The target is carbonic anhydrase from Enterococcus.

Target sequence: MKKRNIRNMDVEWSYSGDRGPEHWHTLCDWFAQGAAFPDQSPISLAYTSICGQKTVDESIAFHYEEELFSEKEFKNTIHFVPPNTQSFLVFQGTEYRLTDIHFHTPSEHLLEEIQYPIEFHLVHMNEAGQNLVVGCLFDLVEEENKFSQLKKRIEVSQRTHEFSFDPSLFLPEQRAHFHYTGSLTTPPTKGPIPWFVFQETQKMDWALVRLLKAGMLEYNNRPLQAKNQRKIYFVE

Starting nanobody, numbered sequentially along the chain: EVQLVESGGGLVQAGGSLRLSCAASGSIFSLSFMGWYRQAPGKQRVVVASINPNGIGTYSNSVKGRFTISRDNAKNTVYLQMNSLKPEDTAVYYCWLMTQSIWFYWGQGTQVTVSS

The structures and binding changes described here all come from computational predictions, not measurements.

Binder Ser32, in CDR1, grazes target Tyr219, and Ser101, in CDR3, makes a backbone hydrogen bond to target Arg210. Do Ser32→Asp and Ser101→Arg together leave affinity intact? No, predicted affinity drops sharply, and the starting sequence remains the working design. No reliable binding pose emerges. Arginine may be repelled by Arg210, or aspartate may be costly to bury, but the pair cannot separate these explanations.

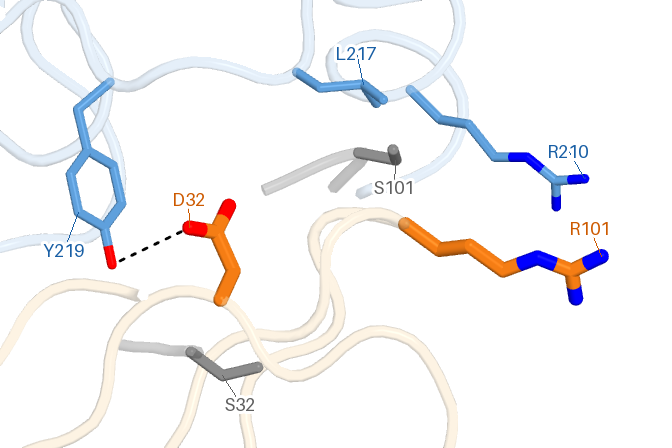
Ser32→Asp and Ser101→Arg near target Arg210, Leu217 and Tyr219, with old side chains in gray, new ones in orange and target residues in blue. Here and below, any dashes link polar atoms that lie close in one sampled model; the discussion ignores those that don't recur across predictions.

Binder Phe33 nestles among target Pro106, Gln115, Tyr116, Pro117 and Tyr219, with a backbone hydrogen bond to Tyr219. Does Phe33→Tyr gain or lose affinity? It loses a great deal of predicted affinity and is dropped. The variant cannot be placed confidently on the target. Tyrosine adds only a hydroxyl, so this pocket probably lacks the room or a polar partner for it.

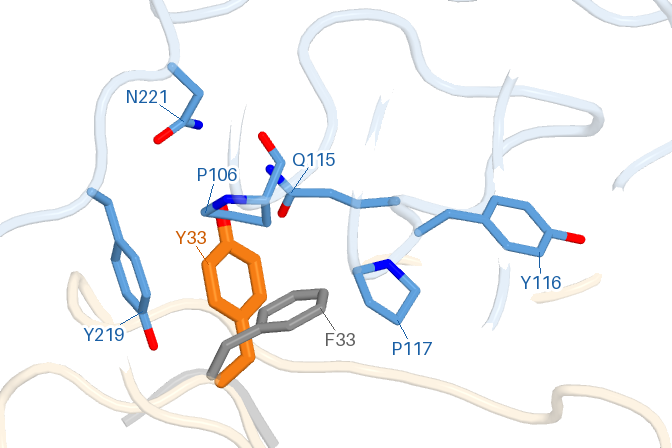
Phe33→Tyr laid onto the earlier pose, among target Pro106, Gln115, Tyr116, Pro117 and Tyr219.

In CDR2, binder Pro53 rests against target Tyr219. Should Pro53→Val be considered a gain-of-binding variant? Yes, it gains predicted binding and becomes the working design. Valine touches the same tyrosine, so no new partner explains the gain. Its branched side chain may fit the ring better, or the loop may relax without proline's constraint.

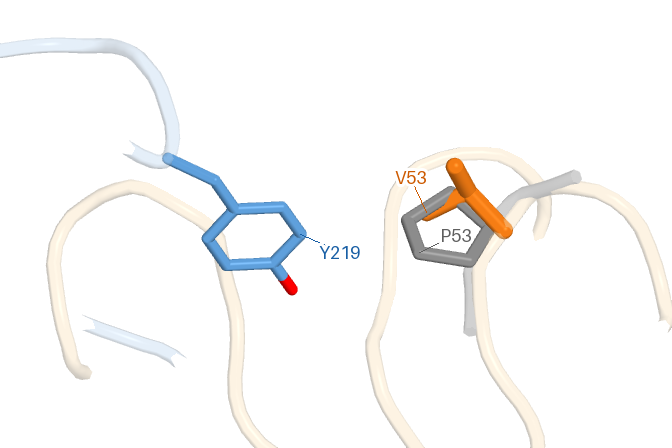
Pro53→Val beside target Tyr219.

What about Ser101→Gly, at the binder residue whose backbone bonds to target Arg210: good idea or bad idea? A bad idea, as modelled binding falls, so serine stays. Glycine only brushes target Met216 and Leu217. Binder Trp106 picks up target Leu140, but binder Phe33, Thr58 and Met98 lose their packing on target Pro117, Ile114 and Leu140, respectively. A more flexible CDR3 may unsettle the wider interface.

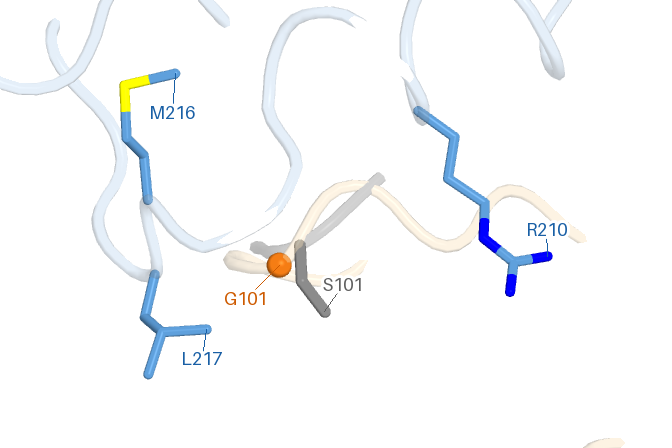
Ser101→Gly with target Arg210, Met216 and Leu217.

Binder Ser32 skims target Tyr219, while Phe33 fills the target pocket around Pro106 and Tyr116. Is affinity preserved with Ser32→Lys and Phe33→Tyr? No, computed affinity falls steeply, and neither is kept. There is no dependable pose. Tyrosine was already very damaging alone, so this says little about lysine.

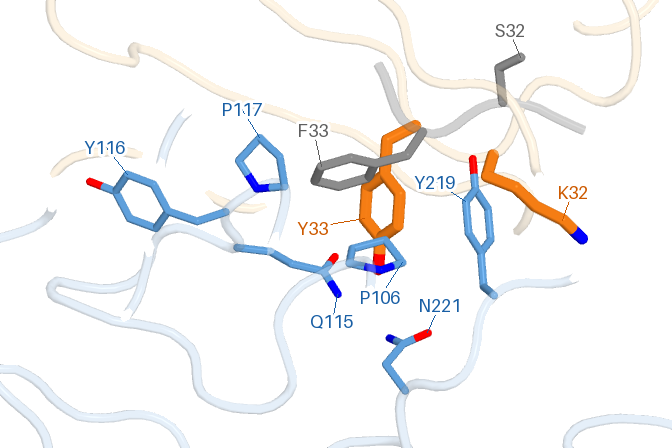
Ser32→Lys and Phe33→Tyr laid onto the earlier pose, near target Pro106, Tyr116, Pro117 and Tyr219.

Binder Gln100 lies against target Glu218 and Tyr219, and binder Trp103 against Trp206 and Arg210 on a target helix. Does combining Gln100→Tyr with Trp103→Phe raise or lower affinity? It lowers predicted affinity, leaving the working design unchanged. Tyr100 spreads along target Met216 through Tyr219 and adds a backbone hydrogen bond to target Lys213, but Phe103 finds no lasting contact. Binder Ser101 also loses its bond to Arg210, and binder Met98 and Ile102 lose some packing. The smaller ring's lost hold on the helix may outweigh whatever tyrosine adds.

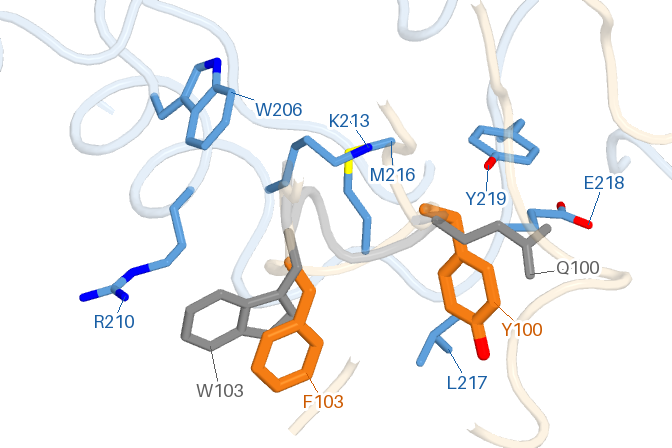
Gln100→Tyr and Trp103→Phe with target Trp206, Arg210, Lys213 and Met216 through Tyr219.

Binder Gln100 still touches target Glu218 and Tyr219, while Ile102 meets target Thr105, Val209, Arg210 and Lys213. Do Gln100→Leu and Ile102→Ala make a gain-of-binding variant? Yes, predicted binding improves, and both are carried forward. Leu100 keeps the old partners, reaches target Leu217 and bonds through its backbone to Lys213. Ala102 retains the helix contacts, giving up only Thr105. The gain comes although binder Phe33 loses its packing on Tyr219, and binder Met98 its bond to Tyr219 and its contact with target Pro106. Nonpolar leucine and compact alanine may seat the loop better, though neither can be credited alone.

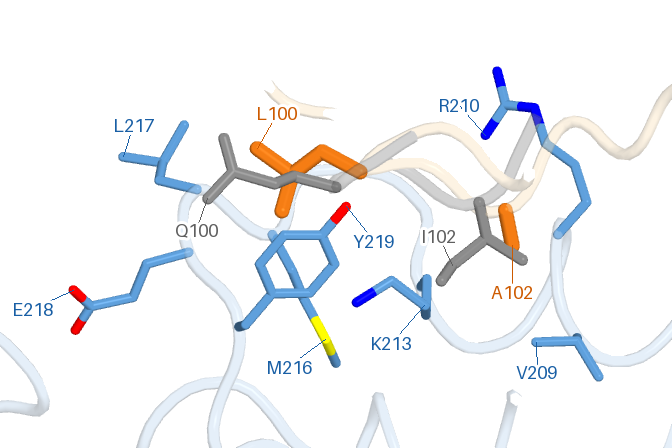
Gln100→Leu and Ile102→Ala with target Val209, Arg210, Lys213, Leu217, Glu218 and Tyr219.

Binder Ser32 has only glancing contact with target Tyr219, as does binder Tyr59 with target Glu112, Glu113 and Ile114. Is Ser32→Asp with Tyr59→Asn a good idea for binding? No, expected binding is far weaker, and the pair is discarded. No trustworthy pose is found. Both variants carrying Asp32 have fared very poorly, which casts suspicion on that charge without clearing Asn59.

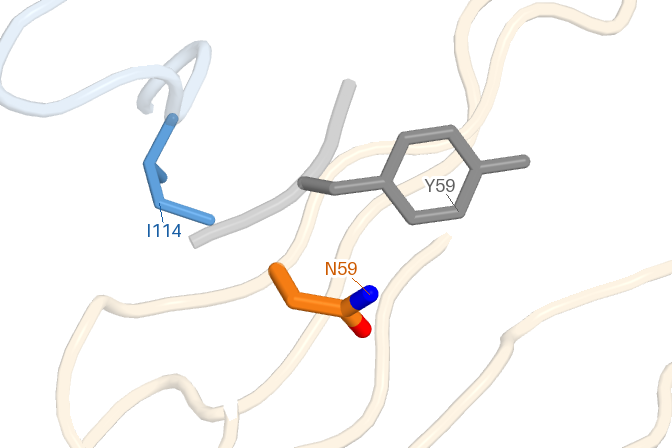
Tyr59→Asn near target Ile114.

Binder Met34, in CDR1, has no consistent contact with the target. Does Met34→Leu leave affinity intact? No, predicted affinity drops, so methionine stays. Leucine makes no lasting contact either, and binder Met98 even regains its backbone bond to target Tyr219, so the contacts do not explain the loss. This position usually faces a nanobody's core, where a change of shape could disturb neighbouring Phe33.

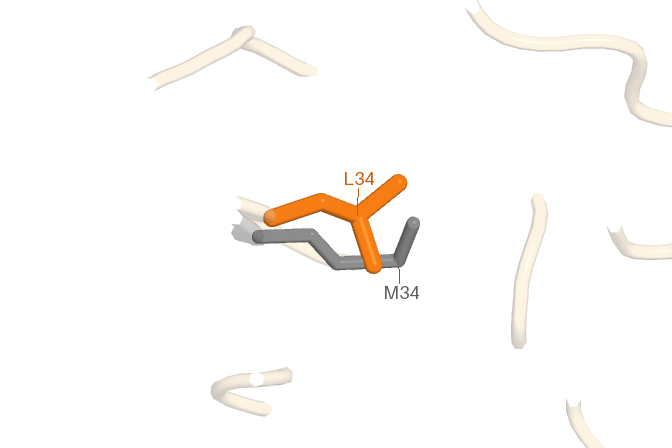
Met34→Leu, with no target residue close enough to be drawn.

Binder Leu31 hydrogen-bonds to target Tyr219 through its backbone. Does Leu31→Asn gain or lose affinity compared with the working design? It gains modelled affinity and is adopted. Asparagine makes the same bond, so the reason is not evident at the interface. A small polar side chain may better suit the solvent or the local shape of CDR1.

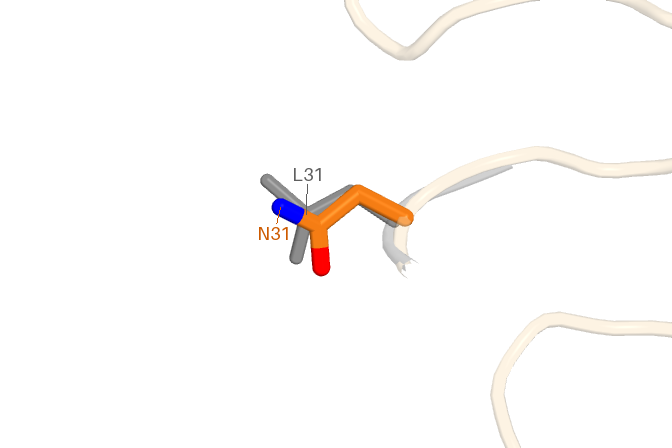
Leu31→Asn, with no target residue near enough to appear.

Binder Phe33 sits against target Pro106, Gln115, Tyr116 and Pro117. Binder Thr58 touches target Leu110 and Ile114 and hydrogen-bonds to the Gln115 backbone. Should Phe33→Gly with Thr58→Ile count as a gain in binding? No, the predicted loss is large, and both are rejected. The binder has no convincing pose. Glycine presumably empties the pocket, while isoleucine lacks threonine's hydrogen-bonding hydroxyl, and either could be responsible.

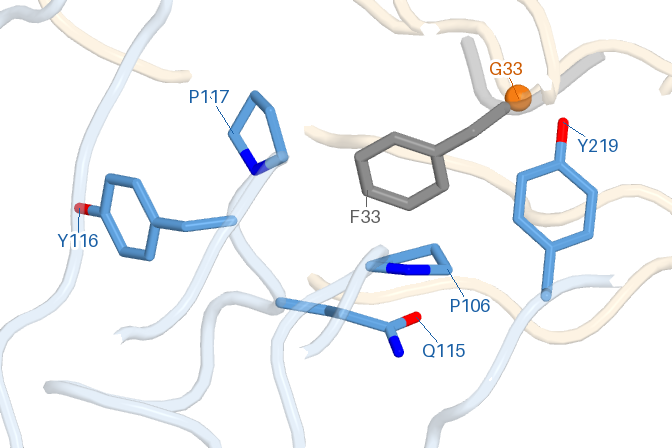
Phe33→Gly laid onto the earlier pose, among target Pro106, Gln115, Tyr116, Pro117 and Tyr219.

Binder Asn31 has its backbone bond to target Tyr219, and Phe104 leans on target Leu140 and Trp206. Asn31→Leu with Phe104→Tyr: good idea or bad? A bad idea, since computed binding declines, and the working design stands. Both positions keep their partners. Undoing the favourable substitution at position 31 could account for the loss, so tyrosine is not necessarily at fault.

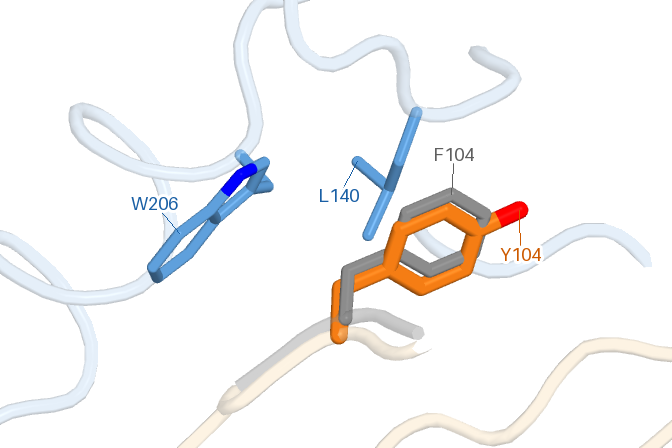
Phe104→Tyr beside target Leu140 and Trp206.

Binder Trp103 lies against target Trp206 and Arg210. Does affinity hold up under Trp103→Asp? No, it is predicted to fall, and this variant is set aside. Aspartate forms a salt bridge with Arg210 but loses Trp206. Binder Ala102 also loses its packing on Arg210, and a backbone bond to target Tyr219 is lost at binder Leu100 and gained at Met98. In this setting, the charge pair seems not to repay the lost aromatic packing.

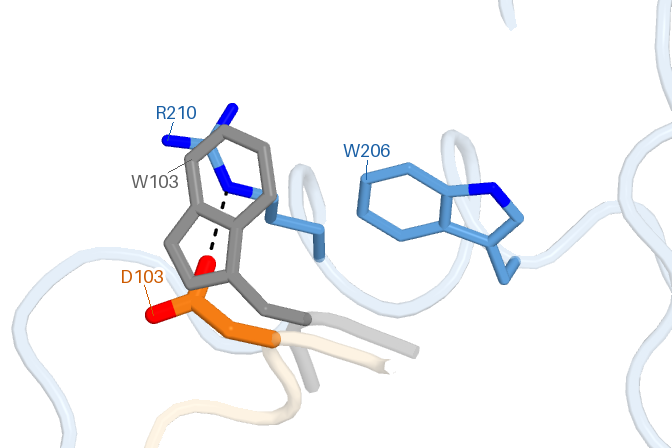
Trp103→Asp with target Trp206 and Arg210.

Binder Trp103 and Phe104 share target Trp206 and also touch target Arg210 and Leu140, respectively. Does Trp103→Asp with Phe104→Tyr gain or lose affinity? Neither, as predicted affinity is about the same, and the working design is retained. Asp103 again pairs with Arg210, Tyr104 touches Trp206 but not Leu140, and binder Trp106 loses target Glu142. Since aspartate alone was worse, tyrosine appears to offset its cost, although the contacts do not show how.

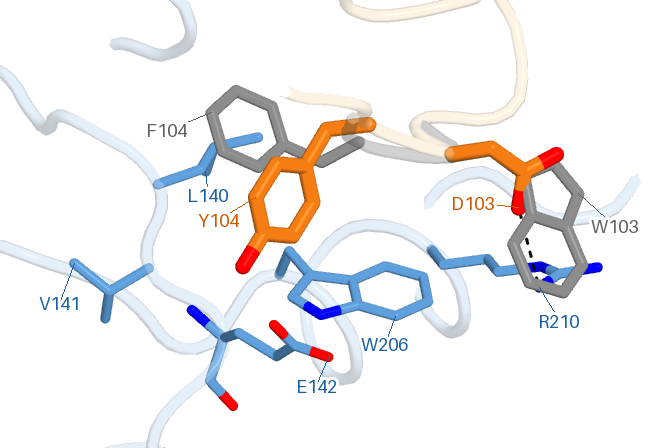
Trp103→Asp and Phe104→Tyr with target Leu140, Glu142, Trp206 and Arg210.

Binder Phe33 occupies its pocket by target Pro106. Binder Leu100 lines target Leu217, Glu218 and Tyr219, with backbone bonds to target Lys213 and Tyr219. Is Phe33→Tyr with Leu100→Tyr a gain-of-binding variant? No, modelled binding is far worse, and neither is taken up. As in every variant carrying Tyr33, no secure pose results, so that substitution is the likelier cause.

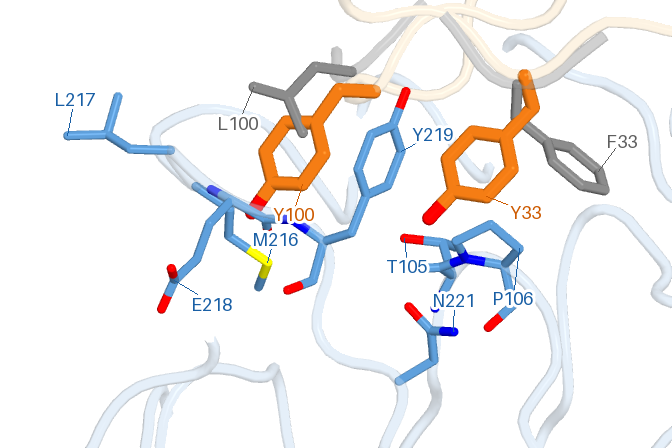
Phe33→Tyr and Leu100→Tyr laid onto the earlier pose, near target Pro106, Leu217, Glu218 and Tyr219.

Binder Thr58 bonds to the target's Gln115 backbone and touches its Leu110 and Ile114, while binder Ala102 tucks against target Val209, Arg210 and Lys213. Are Thr58→Ala and Ala102→Phe a good idea together? No, predicted binding drops heavily, and both are left behind. With no reliable pose, the cause is uncertain. Alanine removes the hydroxyl at position 58, and a phenyl ring at 102 may crowd the helix.

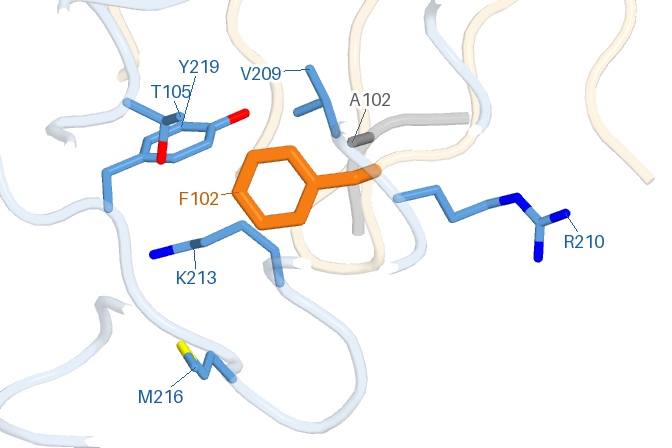
Ala102→Phe with target Thr105, Val209, Arg210 and Lys213.

Binder Ile28 makes no persistent target contact, Ser101 now only grazes target Arg210 and Lys213, and Trp103 rests on target Trp206 and Arg210. Do Ile28→Val, Ser101→Pro and Trp103→Asp leave affinity unchanged? No, predicted affinity actually increases, and all three enter the working design. Pro101 makes a backbone hydrogen bond to Lys213, while neither Val28 nor Asp103 holds a steady contact. Binder Met98 trades target Leu140 for Lys213, and binder Leu100 loses its Lys213 bond and its packing on target Leu217. Proline may stiffen CDR3 in a useful shape, which would fit the loss seen with glycine, but its contribution is not isolated.

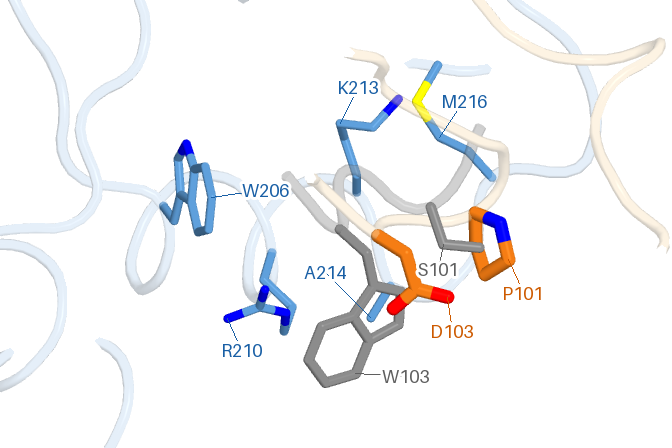
Ser101→Pro and Trp103→Asp with target Trp206, Arg210, Lys213, Ala214 and Met216.

That variant is the best overall and is predicted to bind far better than the start. It carries Ile28→Val, Leu31→Asn, Pro53→Val, Gln100→Leu, Ser101→Pro, Ile102→Ala and Trp103→Asp, and its interface is modelled with confidence.

Final sequence: EVQLVESGGGLVQAGGSLRLSCAASGSVFSNSFMGWYRQAPGKQRVVVASINVNGIGTYSNSVKGRFTISRDNAKNTVYLQMNSLKPEDTAVYYCWLMTLPADFYWGQGTQVTVSS

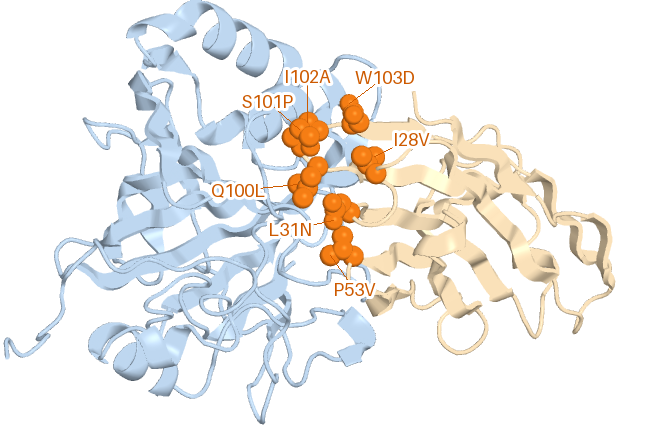
The whole final complex, with the target in pale blue, the binder in pale orange and side chains that differ from the start as orange spheres.

Against this target, the predictions favor keeping phenylalanine at binder position 33, in the pocket formed by target Pro106, Gln115, Tyr116 and Pro117. Nearby, they favor retaining the small hydroxyl-bearing Thr58, which joins binder Ser50 in bonding to the Gln115 backbone, though it was only ever replaced alongside another residue. Untested framework residues extend the interface: binder Val47 and Ser60 cover target Ile114, Lys64 pairs with target Glu113, and Tyr37 bonds to target Asp139.

Around target Tyr219, the favored binder has nonpolar Val53 and Leu100, with backbone bonds from Asn31 and Met98. Along the target helix from Trp206 to Lys213, it has a rigid Pro101, a small Ala102 and an aromatic ring at 104. Position 103 depends on its neighbours, as aspartate lowers predicted binding alone but is tolerated in combination.

The predictions argue most directly against tyrosine at binder position 33, glycine at 101 and leucine at 34. On the weaker evidence of paired substitutions, they also discourage charge at 32, glycine at 33 and a bulky ring at 102.